A binder for RipA, an HTH-type transcriptional regulator from Actinomycetes, has a mixed surface to cover. Leucines and aromatic rings offer hydrophobic patches, but histidines, arginines and other polar groups lie among them, and burying those without a partner costs energy. The design here is a 67-residue minibinder that meets this surface mainly through its helices 1 and 4.

Target sequence: MRGRGYFGRERRGHDQHRAEEAEDRPTVVRSFQARGALLRALCAILQADPGDRRTLAELGRHVGASGRTLSRLFRSDLGMTFPQWRTQLRLHHALILLTGRTPVTAVAHRCGWSSTSAFIEVFRRTFGHTPGSHPAG

Starting binder: MKKDDEKDEKFIKRIKEIMKVVNSLPPEDIFKSPKMQKVLDKMPPGYRSFMKKLLKFDVFLKKLKEQ

Predicted structure:
Amino acid sequence: MRGRGYFGRERRGHDQHRAEEAEDRPTVVRSFQARGALLRALCAILQADPGDRRTLAELGRHVGASGRTLSRLFRSDLGMTFPQWRTQLRLHHALILLTGRTPVTAVAHRCGWSSTSAFIEVFRRTFGHTPGSHPAG
Amino acid sequence: MKKDDEKDEKFIKRIKEIMKVVNSLPPEDIFKSPKMQKVLDKMPPGYRSFMKKLLKFDVFLKKLKEQ
């Protein structure tokens, strides 16, 4: 039986100029897709559980990046800080829960606020009224 | 008690109307909708600002996923 020629033509070029690879740092910094994947993974975690209270450093451990790297990616790629983004996500979830008539204290807890007062203050600053005092008309 | 229920129903109705427009239109068309403008006009101005930020994030994340 004739075998097929499985290439013996592996080039050894990848071995001889290693200095180029060291200079390039072929890790996360090189790949735009890898940066996007890190942000998507982090955002997906928090979208699935807006009440998650882990710090950016703790979340970074889960997705394989430092908190410093992720903080930089939020600023450079999203144009905002992680706390700003997290607050928007939590308030979005809070509005959904309020349409289901969830009590305000339970909304604060489920959305990850450390206290009901903290939730009410952020909600009021954002929307111009408290969650328990709906605008007339 | 009944009075508080009426205020809650109006608020809930308005939030649901916003969500209906958001779910039925592409992000770029949401703020062109006369229905969205009418609902947001009945609400404090913070809702318009909030919705703009939220939709901006949603569009950005969608673009990352499509790459």

All structures and outcomes below are model predictions, with no experimental test behind them. Mutations are always in the binder, and each candidate is built from the running best and compared with it.

## Candidate 1

Asp5→Gln leaves predicted binding about the same. This helix 1 aspartate only grazes the target's Arg101, and the neutral glutamine makes no lasting contact. The binder's Asp8 also loses its salt bridge to Arg101, and its Pro44 comes off the target's Pro135, which suggests neither contact is essential. The starting design remains the running best.

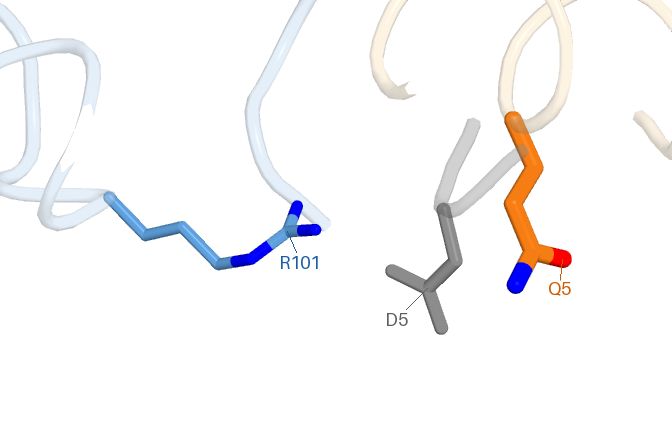
Asp5→Gln near the target's Arg101, with the old side chain in gray, the new one in orange and target residues in blue. These views use one predicted model apiece and draw its polar contacts as dashes; the discussion ignores those that don't recur across predictions.

## Candidate 2

Phe60→Tyr is predicted to be harmless, though no improvement. In helix 4, the phenylalanine rests against the target's Asp77 and Leu78. Tyrosine keeps both, reaches Leu39 and adds a hydrogen bond to Asp77. That bond may merely repay the cost of taking the polar groups out of water. Phenylalanine stays.

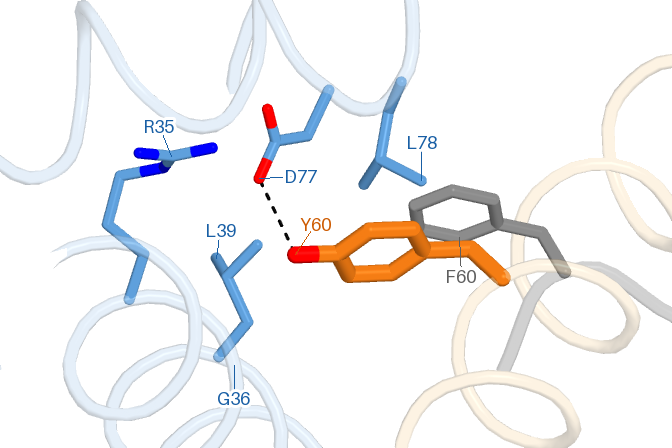
Phe60→Tyr among the target's Leu39, Asp77 and Leu78.

## Candidate 3

With Tyr47→Ile, predicted binding is far weaker. This helix 4 tyrosine lies against the target's Leu95, Phe127 and His129 and hydrogen-bonds to the histidine. With isoleucine, no reliable binding arrangement emerges. Hydrophobicity alone is evidently insufficient: the site probably needs the ring's reach and flat face, its hydroxyl, or both. Tyrosine is retained.

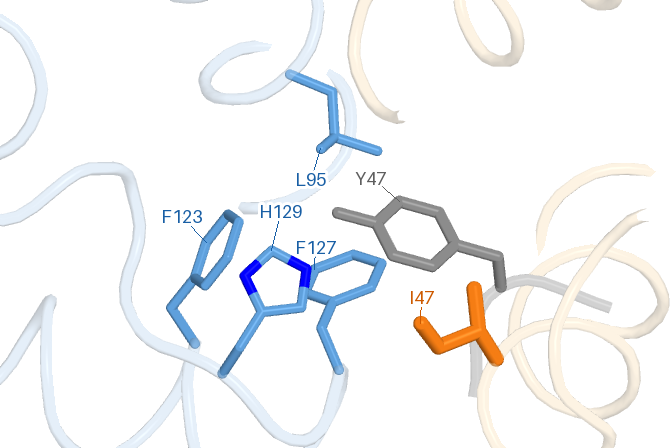
Tyr47→Ile beside the target's Leu95, Phe127 and His129.

## Candidate 4

Lys10→Pro + Pro44→Ala + Phe50→Leu is predicted to bind much more weakly, and is dropped. The model cannot place this binder with confidence. Phe50, in helix 4, normally nestles among the target's Gln88, Leu91, His92, Leu95, Thr126 and Phe127, a space leucine may underfill. But proline could also disrupt helix 1, even though Lys10 has no steady partner, and the loop residue Pro44 normally meets the target's Pro135. No single mutation can be blamed.

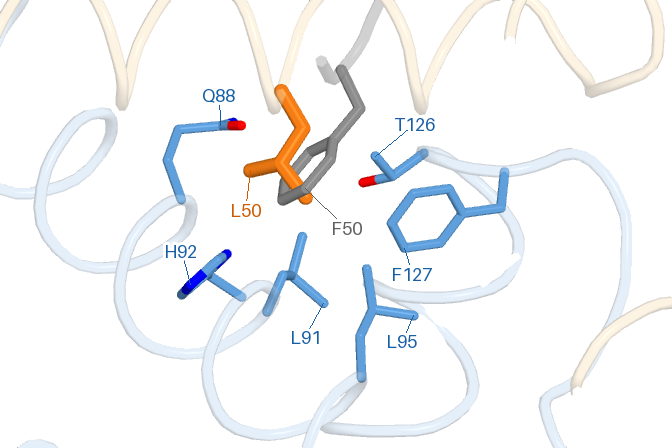
Phe50→Leu surrounded by the target's Gln88, Leu91, His92, Leu95 and Phe127.

## Candidate 5

Phe11→Gln + Pro44→Val + Leu54→Gln is predicted to be very harmful. Phe11, in helix 1, covers the target's His129 and His134, while Leu54, in helix 4, leans on His92. The variant has no dependable bound structure and is set aside. Flexible, polar glutamines probably cover histidine rings poorly, although the loop mutation may contribute too.

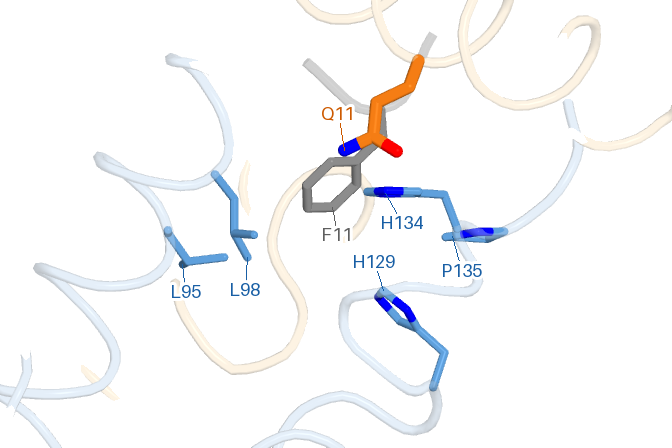
Phe11→Gln near the target's His129 and His134, with the variant laid onto the earlier design's pose.

## Candidate 6

Arg14→Tyr is predicted to bind more weakly. From helix 1, the arginine hydrogen-bonds to the backbone of the target's Gly137, whereas tyrosine finds no stable partner. The binder's Asp8 loses its salt bridge too, but candidate 1 tolerates that. The likelier explanation is that a long, positive hydrogen-bond donor suits this end of the target better than a rigid ring. Arginine stays.

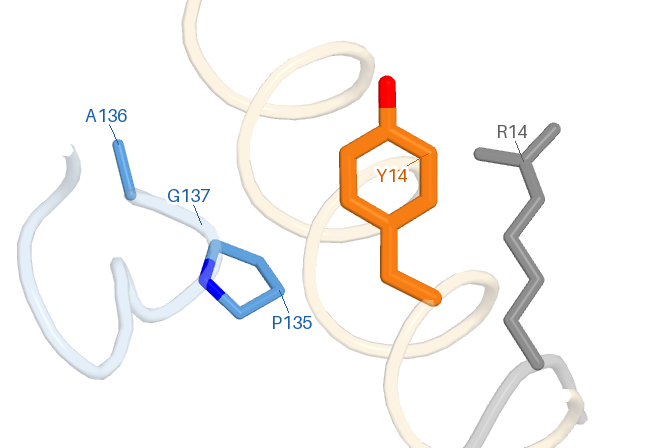
Arg14→Tyr next to the target's Pro135, Ala136 and Gly137.

## Candidate 7

For Asp5→Gly + Tyr47→Arg + Lys53→Arg, predicted binding is far weaker. Asp5 is peripheral, and helix 4's Lys53, which lies against the target's Gln88, keeps its charge as arginine. With no trustworthy complex to inspect, suspicion falls on position 47, where an aromatic ring gives way to a charge beside the target's Leu95 and Phe127. That fits candidate 3, but remains an inference. None of the mutations is kept.

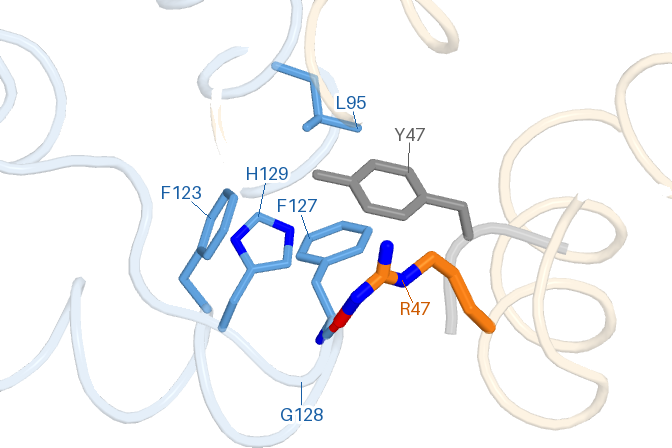
Tyr47→Arg beside the target's Leu95, Phe127 and His129.

## Candidate 8

Leu64→Met makes no real difference to predicted binding. Late in helix 4, the leucine lies along the target's Arg40 and makes a backbone hydrogen bond with it. Methionine keeps the packing without the bond, while the binder's Phe57 gains contact with the target's Cys43. Either nonpolar chain seems adequate here, and leucine remains.

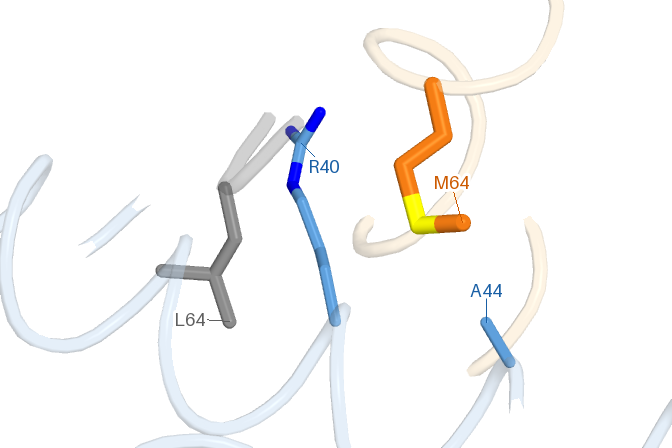
Leu64→Met by the target's Arg40 and Ala44, with the old binder laid onto the new pose.

## Candidate 9

Phe11→Met + Phe50→Leu + Leu54→Ile is predicted to bind far more weakly. All three positions stay hydrophobic, yet no convincing complex forms. The binder gives up one ring against the target's His129 and His134 and another between His92 and Phe127, and it changes the branching of a second side chain on His92. Shape probably matters here, though the effects cannot be separated. The running best is unchanged.

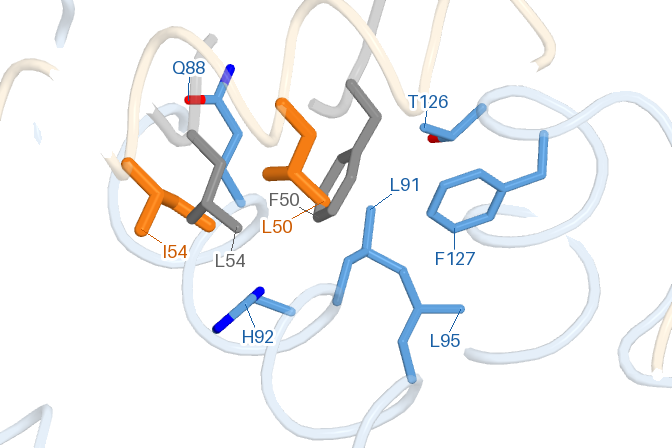
Phe50→Leu + Leu54→Ile facing the target's Gln88, His92, Leu95 and Phe127.

## Candidate 10

Gly46→Leu is predicted to be neutral. This helix 4 glycine only brushes the target's Thr126 and Phe127. Leucine instead meets Met80, Gln84 and Gln88, with the binder sitting differently on the target. Those contacts belong to another arrangement, so they are not simply added to the original interface. Glycine is kept.

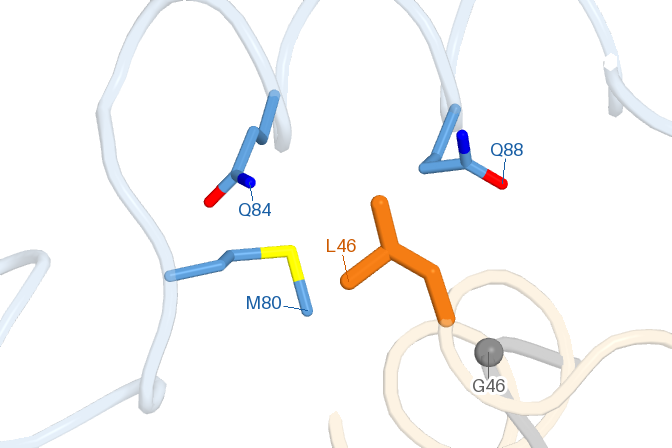
Gly46→Leu with the target's Met80, Gln84 and Gln88, the old binder laid onto the new pose.

## Candidate 11

Ile15→Met + Met19→Val + Lys65→Trp gives much weaker predicted binding and is discarded. In helix 1, position 15 still touches the target's Leu95 and Thr99, and position 19 still touches Ile96. In helix 4, tryptophan makes fuller contact with the target's Arg40 than lysine does. The binder does lose its Asp8 salt bridge and Arg14 hydrogen bond, but the contacts do not clearly explain so large a drop.

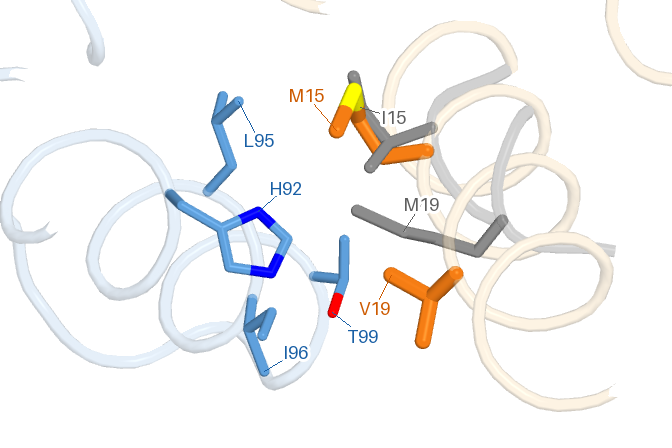
Ile15→Met + Met19→Val against the target's Leu95, Ile96 and Thr99.

## Candidate 12

Asp8→Gln is predicted to bind more tightly and becomes the running best. In helix 1, the aspartate forms a salt bridge with the target's Arg101 and both touches and hydrogen-bonds to His134. Glutamine hydrogen-bonds to Arg101 and still rests on His134. A neutral amide may be cheaper to pull out of water than a carboxylate. The binder's Phe57 also gains the target's Cys43 and Leu78, though it does the same in candidate 2 without benefit.

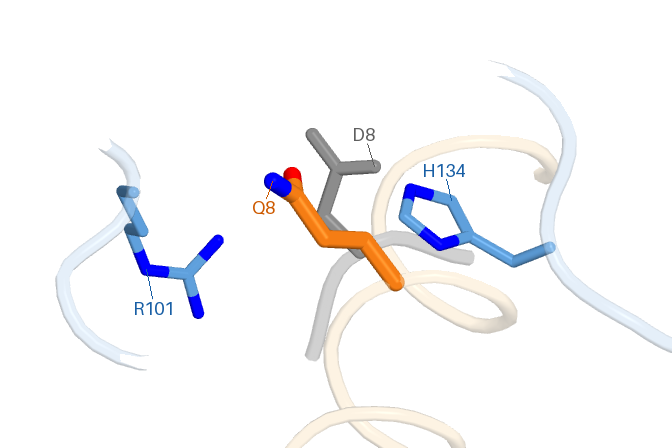
Asp8→Gln with the target's Arg101 and His134.

## Candidate 13

Ile12→Trp + Met19→Leu + Tyr47→Ala is predicted to be harmful. Helix 1's Ile12 sits on the target's Thr99 and Arg101. Tryptophan spreads across Leu95, Leu98, Thr99, Phe123 and Pro131, hydrogen-bonding to the proline's backbone. However, the binder shifts: its Leu19 meets Thr99 instead of Ile96, Ala47 scarcely reaches Phe127, and Gln8 and Glu9 let go of Arg101. The tryptophan's new contacts apparently do not cover these losses, so Asp8→Gln alone carries forward.

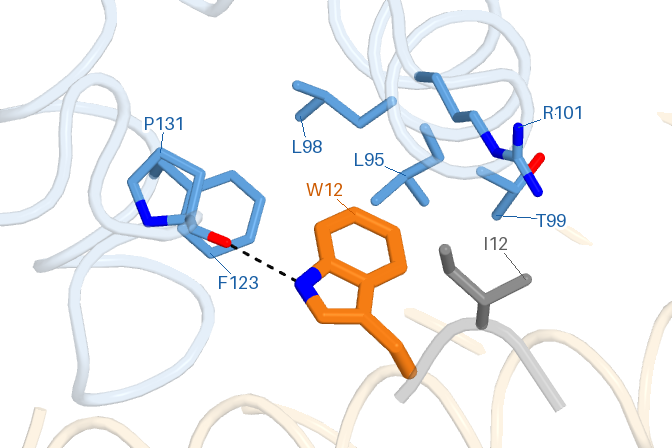
Ile12→Trp among the target's Leu95, Leu98, Thr99, Phe123 and Pro131.

## Candidate 14

After Asp4→Ser, predicted binding is essentially unchanged. Near the start of helix 1, the aspartate only skims the target's His134, and serine has no consistent partner. The binder's Gln8 loses its hydrogen bond to the target's Arg101, suggesting that this bond is not the source of candidate 12's gain. Serine is not adopted.

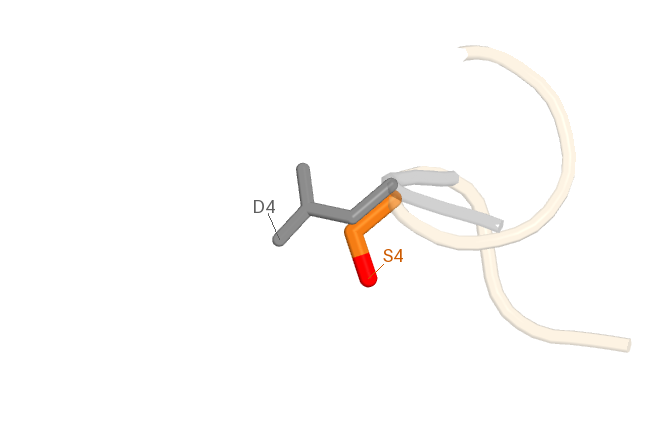
Asp4→Ser, with no target residue close enough to be drawn.

## Candidate 15

Asp4→Pro + Met19→Phe + Leu61→Met is predicted to bind more tightly, making it the new running best. Where Met19 touches only the target's Ile96, phenylalanine spans His92, Leu95 and Ile96. In helix 4, position 61 trades the target's Cys43 for Arg40, while Pro4 stays at the fringe of His134. The gain comes even though the binder's Gln8 loses its contacts and its Lys16 approaches the like-charged Arg101 of the target. The ring's broader coverage is a plausible cause, but no variant isolates it.

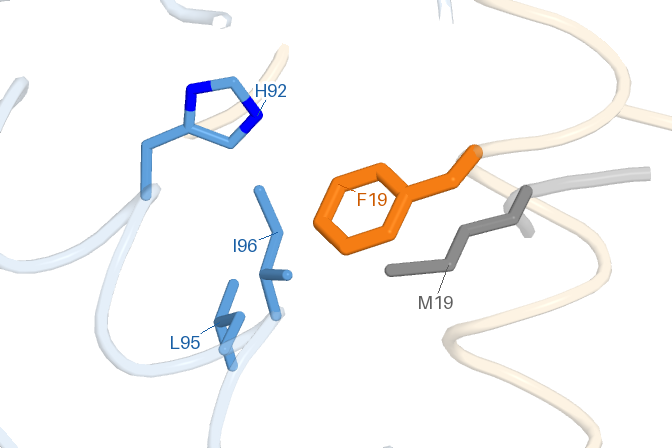
Met19→Phe against the target's His92, Leu95 and Ile96.

## Candidate 16

Ile12→Trp + Phe19→Leu + Tyr47→Ala makes predicted binding far weaker. As in candidate 13, tryptophan reaches the target's Phe123 and Pro131 and the binder shifts. Leu19 hardly meets Thr99 and abandons the patch that phenylalanine covers, while Ala47 holds nothing steadily. The binder's Phe50 also leaves the target's His92, and its Glu9 loses the Arg101 salt bridge. The larger drop may reflect giving up a ring at 19 as well as at 47. These mutations are not kept.

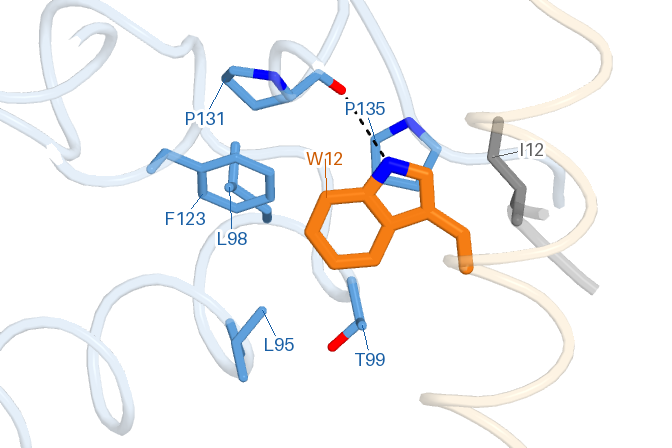
Ile12→Trp near the target's Leu98, Phe123, Pro131 and Pro135, with the old binder laid onto the new pose.

## What RipA wants from a binder

The overall best is candidate 15, carrying Asp4→Pro + Asp8→Gln + Met19→Phe + Leu61→Met. It is predicted to bind far more tightly than the starting design, with a confidently modelled interface.

Final binder: MKKPDEKQEKFIKRIKEIFKVVNSLPPEDIFKSPKMQKVLDKMPPGYRSFMKKLLKFDVFMKKLKEQ

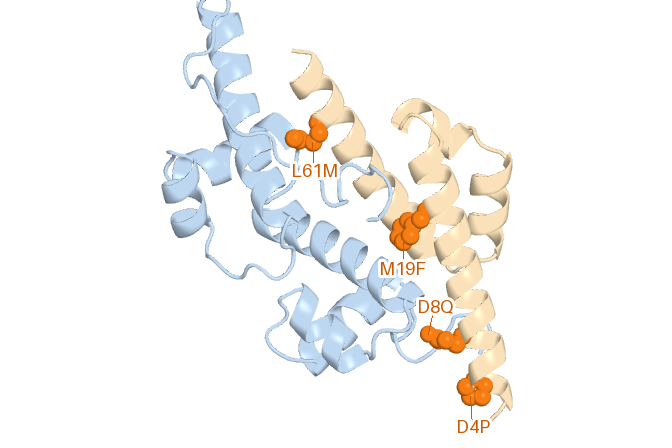
The final complex, with the target in pale blue, the binder in pale orange and side chains that differ from the start as orange spheres.

The predictions favor aromatic rings over the target's leucine- and histidine-rich center. The clearest case is the binder's Tyr47, on the target's Phe127 and His129. They also favor keeping the binder's Phe11, Phe19 and Phe50, with Ile12, Ile15 and Leu54 alongside, although these are only ever changed in combination. Farther along helix 4, Phe57, Phe60, Met61 and Leu64 cover the target's Leu39, Arg40, Cys43, Leu78 and Trp85, with tyrosine tolerated at 60 and methionine at 64.

At the binder's polar rim, the predictions prefer glutamine to aspartate at 8 and arginine to tyrosine at 14, though neither holds a steady contact in the final model. Positions 4 and 5 appear permissive. The main things to avoid are swapping the central rings for aliphatic or polar side chains, and assuming that an extra hydrogen bond or a bulkier residue will strengthen predicted binding.